# Reworking an antibody Fv against ribosomal protein L7ae

The surface covered here is a compact patch of helices, strands and loops, where positively charged lysines and arginines lie beside small and greasy residues. It belongs to the 50S ribosomal protein L7ae from Ruminococcus, a member of a family known for binding RNA. The binder is an antibody Fv, a heavy and a light variable domain. Both the structures and the outcomes below come from a structure prediction model, whose interface scores were compared for each change; nothing was measured.

Target sequence: MNCQQKIINLMTICRKAGKLIIGFDAAKNAVSDGSACCILISEDISDNTLKKIMNISGSIPVIKTGMKCSEAELYFNRKAAVAAVCDKGFARRFGELASQIKG

Starting binder: VH: EVQLVQSGGDLVQPGGSLRLSCAVSGFDIDLNPMTWVRQAPGRGLEWVSLISVSGSTYYADSVKGRFTISRDNSKNTLYLQMNSLRVEDTAVYYCARARLGRYVVGYRNYWGQGTLVTVSS VL: DIQMTQSPSALSASVGDRVTITCQASQDIRKLLNWYQQKPGKAPKLLIYDASTLQTGVPSRFSGGGSGTDFTFTISSLQPEDIATYYCHQIYSYPWTFGQGTKVELK

Here is the predicted structure of the unmutated complex.
């Protein structure tokens, strides 16, 4: 299983655990209340949305998943450009996978 | 706000040991890969070491076996233990949050201020 | 180990000049190359990552290009505050390596 598929699998596990918050406004709220440990962004995130994410994320990690926004519908039944990971253990595992993927 | 505050630089004799510290505020070091980069006086930048999120460690050949990167997550502090120091290890040492893989690098300064290590007899 | 060769090692230019610095990798590093600016007595500052992506907050007169082994860094109109040393840096494989640096001075 390649690293991108491992990220997608981890996202589904994270969501089933109730720790993945999908959508820009929901992720912004999770950052504001301190529950977000990292932010995941789609490969095709718009420059405008990325700028907004970087403005609200503070210092928490922002990680590109490699998944296009439309590909999220296959796994989560909704398009997703932005998600928040609200558990430190999951955030660490996403960071480990993200560190292994070149580019 | 993000700050990386370095300490532990000193004048030491060849063969000596020194531990550099990099105290981080504004982000969790256990969620971010961290690196050491050094610069000898009048010279260019040289990568020294990295610790990944998983805790895997990597070293330049010139320091392998002598230097140890580590972190204390409860103090949010990165360390570089330097043993068997040599004159050629004389440099300003910087700690930094590493750009690695799919991490998006933030717009703020993610480098420490640098600390000087001088190795001379 | 991947060797990074920067050229030139130093240059002098006037305010408003176009400045170009090249960086050559000893093997294919795809686009996993960063450009840093360093002023005397200061830590390096990231300007460009992934060969061509401008870091947030960096002026648009800075740009980068290339892939594989040949990379360029350009300042379209040199400003006095751009006087610094510039480094390319590959993050394709360990050990990570920097170019030797290019010192940019005012003529």
């Amino acid at each position: 299983m390649n690293c991108q598929q491992k990220i997608i699998n981890l996202m589904t596990i994270c969501r089933k655990a109730g720790k993945l918050i999908i959508g820009f406004d929901a992720a912004k709220n999770a950052v504001s209340d301190g529950s977000a440990c990292c932010i995941l962004i789609s490969e095709d995130i718009s420059d405008n949305t990325l700028k907004k994410i970087m403005n609200i994320s503070g210092s928490i990690p922002v990680i590109k998943t490699g998944m296009k926004c439309s590909e999220a519908e296959l796994y989560f039944n909704r398009k997703a450009a932005v998600a928040a990971v609200c558990d430190k253990g999951f955030a660490r595992r996403f960071g480990e996978l993200a560190s292994q993927i070149k580019g | 706000e993000v700050q990386l505050v370095q300490s532990g630089g000193d004048l030491v004799q060849p063969g000596g040991s020194l531990r550099l510290s990099c105290a981080v505020s504004g982000f969790d070091i256990d969620l971010n890969p961290m690196t050491w980069v050094r610069q000898a006086p009048g010279r260019g930048l040289e990568w020294v070491s990295l610790i990944s999120v998983s805790g895997s460690t990597y070293y330049a050949d010139s320091v392998k076996g002598r230097f140890t990167i580590s972190r204390d997550n409860s103090k949010n502090t990165l360390y570089l233990q330097m043993n068997s120091l040599r004159v050629e290890d004389t440099a300003v040492y910087y700690c930094a949050r590493a750009r690695l893989g799919r991490y998006v690098v933030g717009y703020r300064n993610y480098w420490g201020q640098g600390t000087l290590v001088t190795v001379s007899s | 180990d991947i060797q990074m060769t920067q050229s030139p090692s130093a240059l002098s230019a006037s305010v408003g000049d176009r400045v170009t610095i090249t960086c050559q990798a000893s093997q294919d590093i795809r686009k996993l190359l960063n450009w840093y600016q360093q002023k005397p007595g200061k830590a390096p500052k990231l300007l460009i990552y992934d060969a061509s992506t401008l870091q947030t907050g960096v002026p648009s007169r800075f740009s980068g290009g290339g892939s594989g082994t040949d990379f360029t860094f350009t300042i379209s109109s040199l400003q006095p505050e751009d006087i610094a040393t510039y480094y390319c840096h590959q993050i394709y494989s360990y050990p990570w390596t920097f170019g030797q640096g290019t010192k940019v001075e005012l003529k």

Residues are numbered sequentially along each chain.

In the starting model, the heavy chain does most of the work. Its Asp28 and Asp30 form salt bridges with the target's Lys88, and Asp30 also with Arg92. The third heavy loop, CDR-H3, lies along target residues 61 to 64 and 95 to 101. The light chain touches mainly the target's Lys102. Each step below changes the running best, which is at first this starting binder.

## 1. Heavy p.Leu31Val

What happens when a leucine in CDR-H1 becomes the shorter valine? This is computed to be strongly unfavorable, so the running best stays. Leu31 packs against the target's Lys88, Ala91 and Arg92; with Val31, the model no longer places the binder with confidence. Valine's shorter reach may leave that contact underfilled.

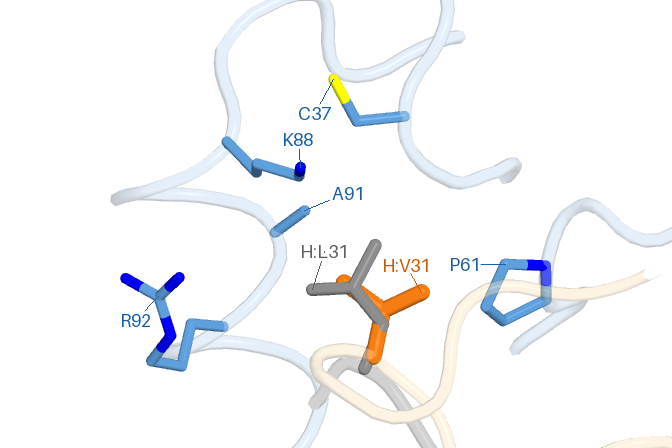
Close-up of heavy p.Leu31Val with target residues Cys37, Pro61, Lys88, Ala91 and Arg92; the old side chain is gray, the new one orange and the target blue. Only one of the repeated predictions is pictured each time, with dashes for its possible hydrogen bonds; some don't hold up in repeat predictions, and the text doesn't count them.

## 2. Heavy p.Val53Leu + p.Tyr103Ile

Can one residue in CDR-H2 grow while one in CDR-H3 shrinks? The pair is a better predicted binder and becomes the running best. Leu53 still packs on the target's Arg92 and Gly95, and its backbone now hydrogen-bonds to Arg92. Ile103 keeps only Gly95 of the wider set Tyr103 touched, which included Pro61, Ile63 and Ala98. The gain belongs to the pair, though leucine's extra bulk plausibly suits its spot.

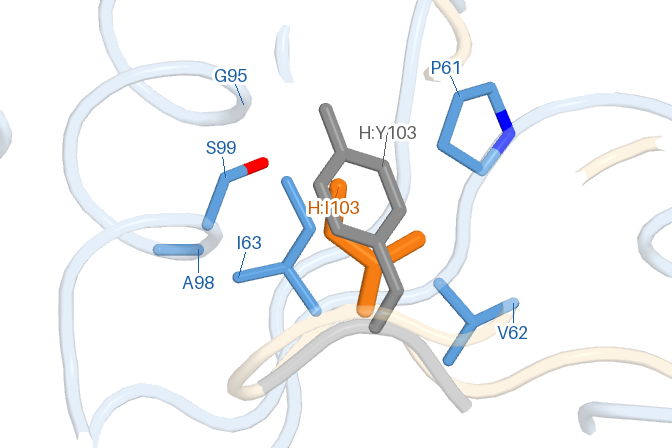
Close-up of heavy p.Tyr103Ile with target residues Pro61, Val62, Ile63, Gly95, Ala98 and Ser99.

## 3. Heavy p.Arg102Met

Does CDR-H3 need a charged side chain at position 102? Here the replacement is a predicted loss, and the running best is unchanged. Arg102's side chain hydrogen-bonds to the target's Gln4 and to the backbone of Thr65. Met102 packs on Lys64, Ala98 and Ile101 but makes neither bond, as expected of a side chain with no charge to offer. Nearby, heavy Val104 also loses its packing on Met54 and Val62.

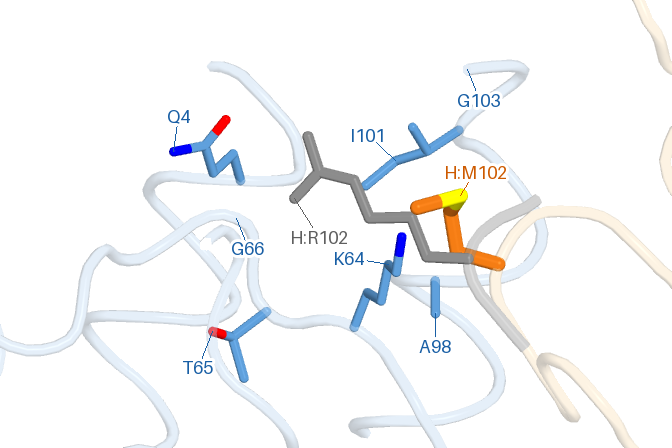
Close-up of heavy p.Arg102Met with target residues Gln4, Lys64, Thr65, Gly66, Ala98, Ile101 and Gly103.

## 4. Heavy p.Phe27Leu + heavy p.Pro33Thr + light p.Arg30Ser

How do two replacements in CDR-H1 and one in CDR-L1 fare together? They make a poorer predicted binder, so none is carried forward. Heavy Phe27 packs on the target's Ser59, which Leu27 hardly reaches. Light Arg30 gives up a side-chain hydrogen bond to the backbone of Lys102, and the shorter Ser30 finds no steady partner. Position 33 has no steady contact either way. The loss cannot be assigned to any one of the three.

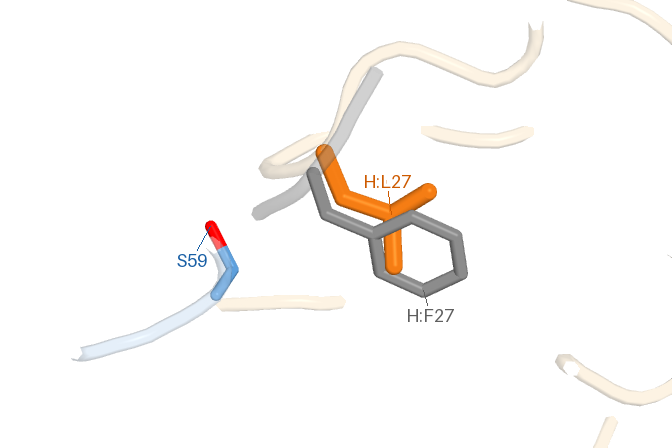
Close-up of heavy p.Phe27Leu with target residue Ser59.

## 5. Heavy p.Leu31Lys

What if position 31 keeps its length but gains a positive charge? The replacement is predicted to be highly deleterious, and Leu31 stays in the running best. Leucine's packing on Lys88, Ala91 and Arg92 gives way to a model without a trustworthy placement. Two of those target residues are themselves positive, so repulsion is a likely contributor.

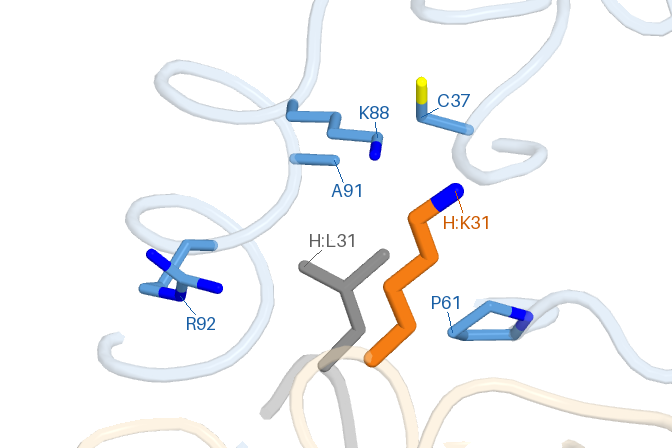
Close-up of heavy p.Leu31Lys with target residues Cys37, Pro61, Lys88, Ala91 and Arg92.

## 6. Heavy p.Arg97Lys

Is any positive side chain enough at the start of CDR-H3? Lysine brings a large predicted loss here, leaving the running best as it was. The side chain of Arg97 hydrogen-bonds to the backbone of the target's Ser59, while the Lys97 model gives no reliable interface. Lysine keeps the charge but has fewer hydrogen-bonding groups, which may be why it cannot stand in.

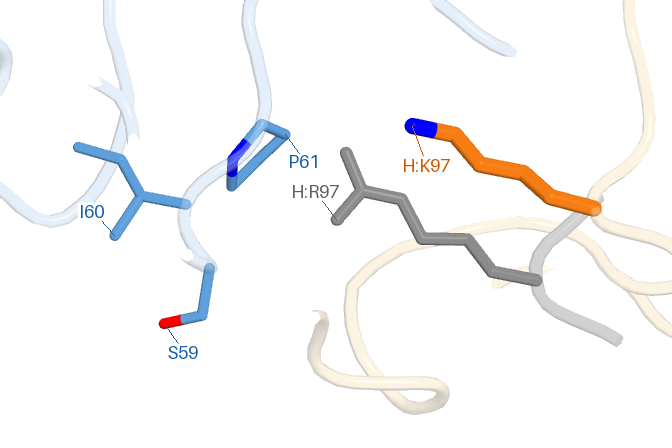
Close-up of heavy p.Arg97Lys with target residues Ser59, Ile60 and Pro61.

## 7. Heavy p.Ile103Ala

Position 103 now holds isoleucine; what does trimming it to alanine do? It is computed to be favorable, and Ala103 joins the running best. Ile103 packs on the target's Gly95. Ala103 instead pairs backbone to backbone with Lys64 and packs on Ala98 and Ile101. Around it, heavy Arg102 shifts its backbone pairing from Lys64 to Ile101. A smaller side chain probably lets the loop settle differently.

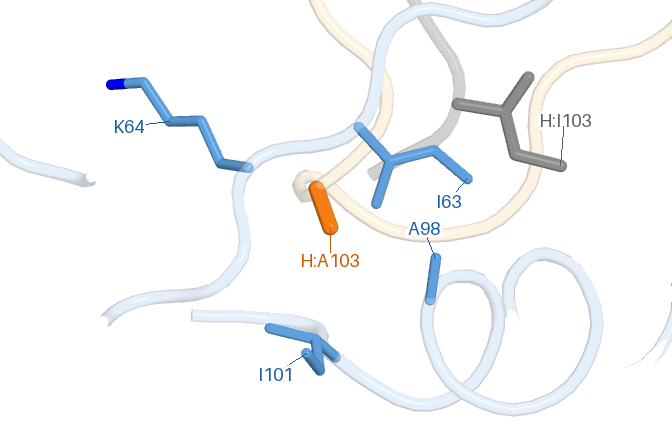
Close-up of heavy p.Ile103Ala, the old binder laid onto the new pose, with target residues Ile63, Lys64, Ala98 and Ile101.

## 8. Heavy p.Val104Phe

Does a large aromatic ring at the next position help? By itself it is predicted to be neutral, and the running best keeps Val104. The valine only grazes the target's Val62 and Ile63, whereas Phe104 packs on Pro61, Ile63, Gly95 and Ala98. Why this wider contact brings no predicted gain is not visible in the contacts.

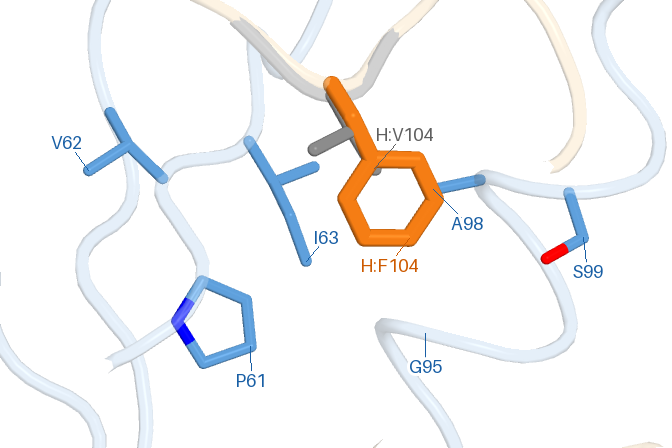
Close-up of heavy p.Val104Phe with target residues Pro61, Val62, Ile63, Gly95, Ala98 and Ser99.

## 9. Heavy p.Leu100Tyr

Would a tyrosine in CDR-H3 make more of the target's Ser99? It proves a poorer predicted binder, and Leu100 remains. Both side chains pack on Ser99, so the contacts leave the loss unexplained.

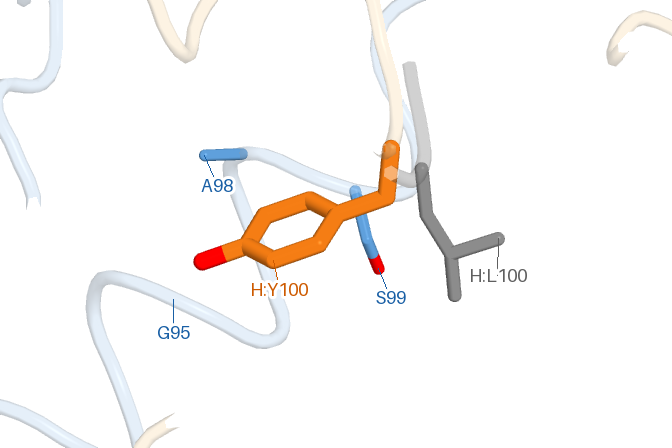
Close-up of heavy p.Leu100Tyr with target residues Gly95, Ala98 and Ser99.

## 10. Heavy p.Gly101Val

Can the glycine in the middle of CDR-H3 carry a side chain? The answer is a large predicted loss, and the running best holds. Gly101 lies lightly against the target's Ala98, Ser99 and Ile101. Val101 packs on Ser99, and heavy Arg102 gains a salt bridge with Glu43, yet Leu100 loses Ser99 and Arg102 loses its backbone pairing with Ile101. The added bulk may push the loop out of its preferred course.

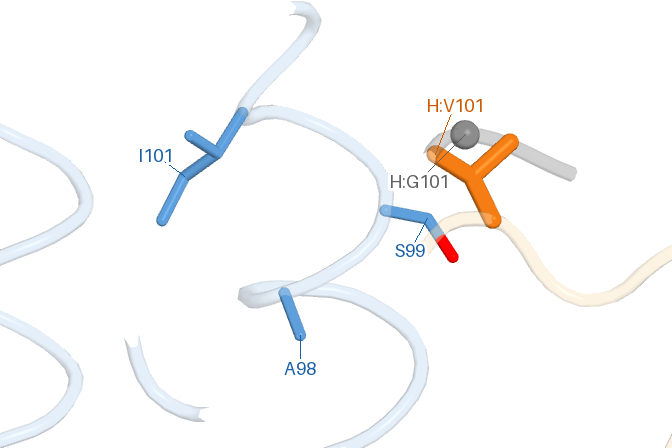
Close-up of heavy p.Gly101Val with target residues Ala98, Ser99 and Ile101.

## 11. Heavy p.Leu100Glu

What does a negative charge do at position 100? It is predicted to be beneficial, and Glu100 enters the running best. Like leucine, glutamate packs on the target's Ser99, and no new partner appears, so the contacts do not account for the gain.

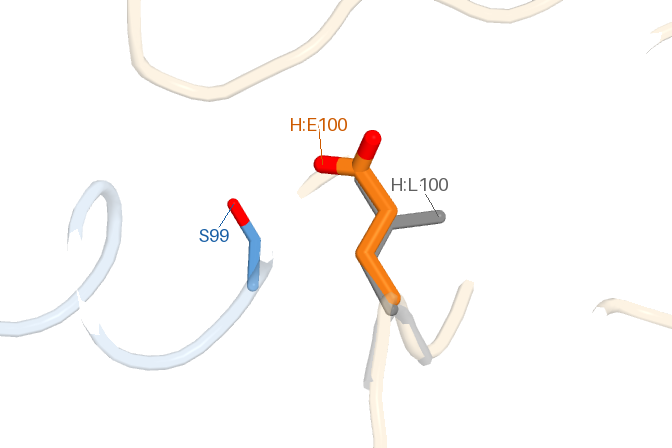
Close-up of heavy p.Leu100Glu with target residue Ser99.

## 12. Light p.Ser93Asp

Could an acidic residue in CDR-L3 profit from the target's Lys102? The replacement makes no real difference to the prediction, so Ser93 stays. Both side chains only brush Lys102. Opposite charges attract, but no salt bridge forms in the model.

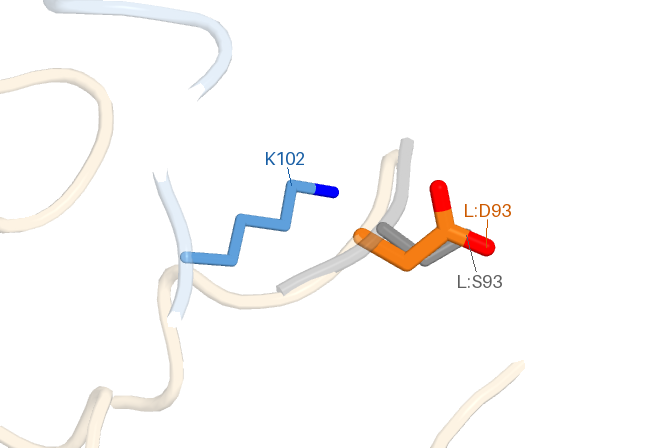
Close-up of light p.Ser93Asp with target residue Lys102.

## 13. Heavy p.Gly101Leu + light p.Tyr92His

What if position 101 takes a leucine while the light chain swaps tyrosine for histidine? Together they are computed to be strongly unfavorable, and the running best is kept. Leu101 finds no steady partner, and heavy Glu100 loses its packing on Ser99. Light Tyr92 packs on the target's Lys102 and hydrogen-bonds to it through its backbone; His92 does neither. The two effects cannot be separated here.

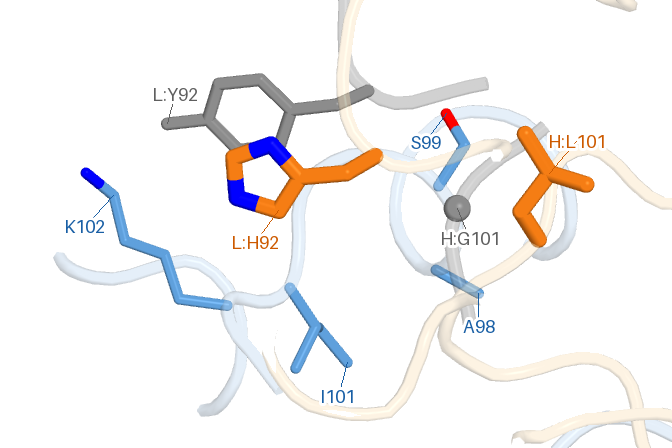
Close-up of heavy p.Gly101Leu and light p.Tyr92His with target residues Ala98, Ser99, Ile101 and Lys102.

## 14. Heavy p.Asn109Gln

Does one extra carbon matter near the end of CDR-H3? It is predicted to be neutral, and Asn109 is retained. Neither side chain has a steady contact with the target, which fits the flat result.

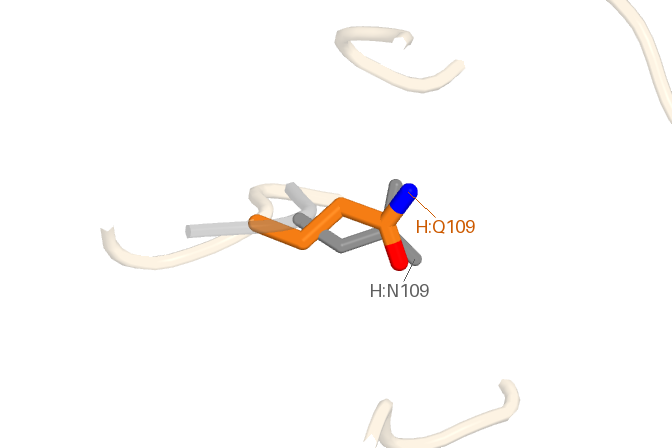
Close-up of heavy p.Asn109Gln; no target residue is close enough to be drawn.

## 15. Heavy p.Leu53Phe + light p.Leu32Asp

How does an aromatic ring in CDR-H2 combine with an acid in CDR-L1? The pair brings a large predicted loss, so the running best does not change. Phe53 packs on the target's Gly95, Glu96 and Ser99 but lets go of Arg92. Light Leu32 packs on Lys102; Asp32 trades that for a side-chain hydrogen bond to the backbone of Gly103. New contacts therefore accompany a worse prediction, and which replacement is to blame stays open.

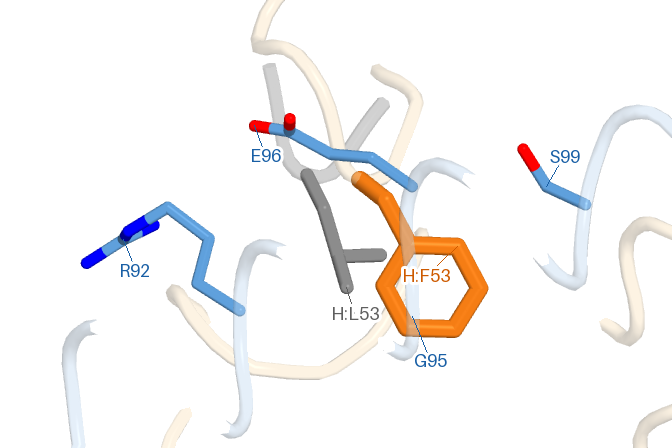
Close-up of heavy p.Leu53Phe with target residues Arg92, Gly95, Glu96 and Ser99.

## 16. Heavy p.Ser52Lys + p.Arg102Met + p.Val104Phe

Two of these replacements have been seen singly; what do they do together with a lysine in CDR-H2? The trio is a better predicted binder and becomes the running best. Met102 keeps the backbone pairing with the target's Ile101 and the packing on Lys102, losing only Arg102's side-chain bond to the backbone of Gly103. Phe104 packs on Pro61, Ile63, Gly95, Ala98 and Ser99. Lys52, like Ser52, has no steady contact. Met102 was unfavorable earlier, but beside Ile103 and Leu100 rather than Ala103 and Glu100, so its surroundings may matter.

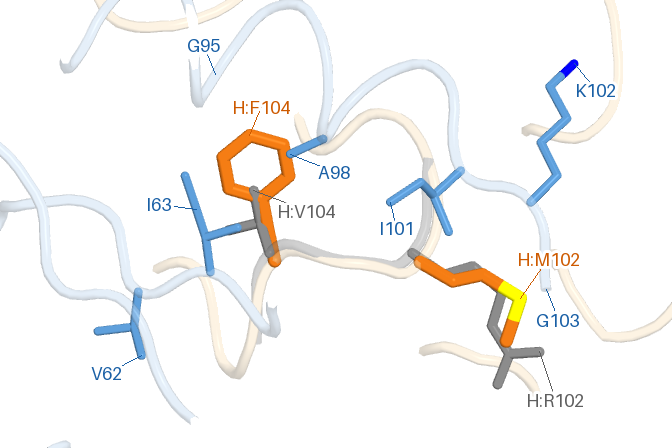
Close-up of heavy p.Val104Phe and p.Arg102Met with target residues Val62, Ile63, Gly95, Ala98, Ile101, Lys102 and Gly103.

## 17. Heavy p.Ala103Ile

With its neighbors changed, does position 103 accept isoleucine again? The return is predicted to be highly deleterious, and Ala103 stays. Alanine's backbone pairing with the target's Lys64 and its packing on Ala98 and Ile101 disappear, leaving Ile103 on Gly95. Met102 changes partners, and Phe104 loses Pro61. The larger side chain probably forces the loop to shift.

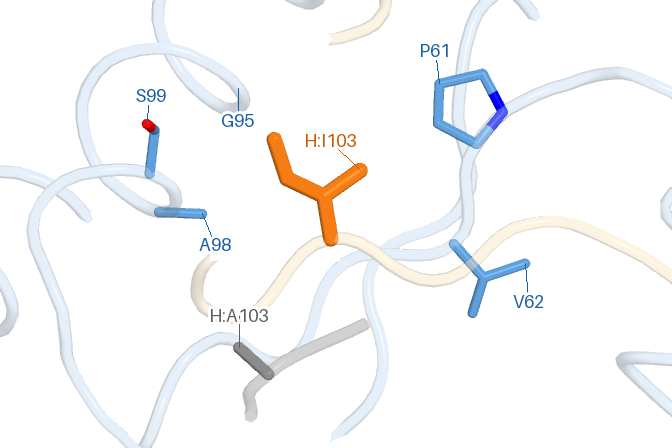
Close-up of heavy p.Ala103Ile, the old binder laid onto the new pose, with target residues Pro61, Val62, Gly95, Ala98 and Ser99.

## The design that comes out ahead

The overall best is the design from step 16, a much better predicted binder than the start. It carries heavy p.Ser52Lys, p.Val53Leu, p.Leu100Glu, p.Arg102Met, p.Tyr103Ala and p.Val104Phe.

Final binder: VH: EVQLVQSGGDLVQPGGSLRLSCAVSGFDIDLNPMTWVRQAPGRGLEWVSLIKLSGSTYYADSVKGRFTISRDNSKNTLYLQMNSLRVEDTAVYYCARAREGMAFVGYRNYWGQGTLVTVSS VL: DIQMTQSPSALSASVGDRVTITCQASQDIRKLLNWYQQKPGKAPKLLIYDASTLQTGVPSRFSGGGSGTDFTFTISSLQPEDIATYYCHQIYSYPWTFGQGTKVELK

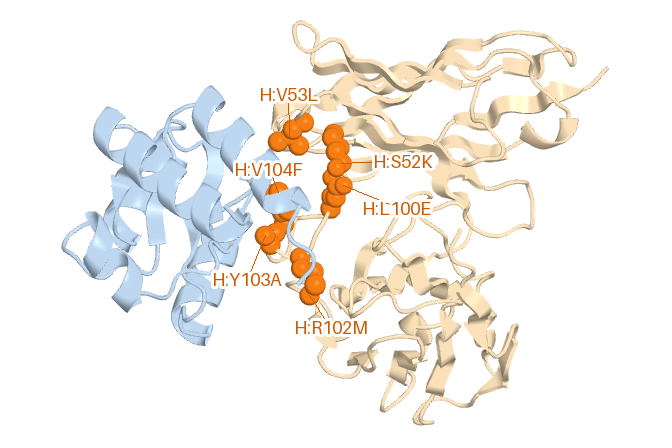
The whole final complex, with the target pale blue, the binder pale orange, and the side chains that differ from the start as orange spheres.

## What this target wants from a binder

The predictions favor a heavy chain that does most of the holding. At position 31 they favor leucine, over both a shorter side chain and a positive one, against Lys88, Ala91 and Arg92. Asp28 and Asp30 supply the negative charge that this basic patch invites, though neither was varied. Arg97 looks hard to replace, since even lysine fails.

In CDR-H3, small is favored at two positions. Gly101 tolerates valine badly, and leucine fares no better in a pair. At 103, alanine beats isoleucine in two settings. Position 100 prefers glutamate to leucine, and leucine to tyrosine, for reasons the contacts do not show. Phe104 fills the groove by Pro61, Ile63 and Ala98, but is neutral alone and favorable only in company. Met102 likewise depends on its setting.

Other lessons are looser. Leu53 arrived with a second replacement, and Phe53 failed alongside one. On the light chain, Arg30, Leu32 and Tyr92 all meet Lys102, and every set that replaced one of them did worse, but none was tested alone. Light Ser93 and heavy Asn109 appear free to vary. What the predictions advise against is bulk at 101 and 103, positive charge at 31, and trusting a longer list of contacts to mean a better binder.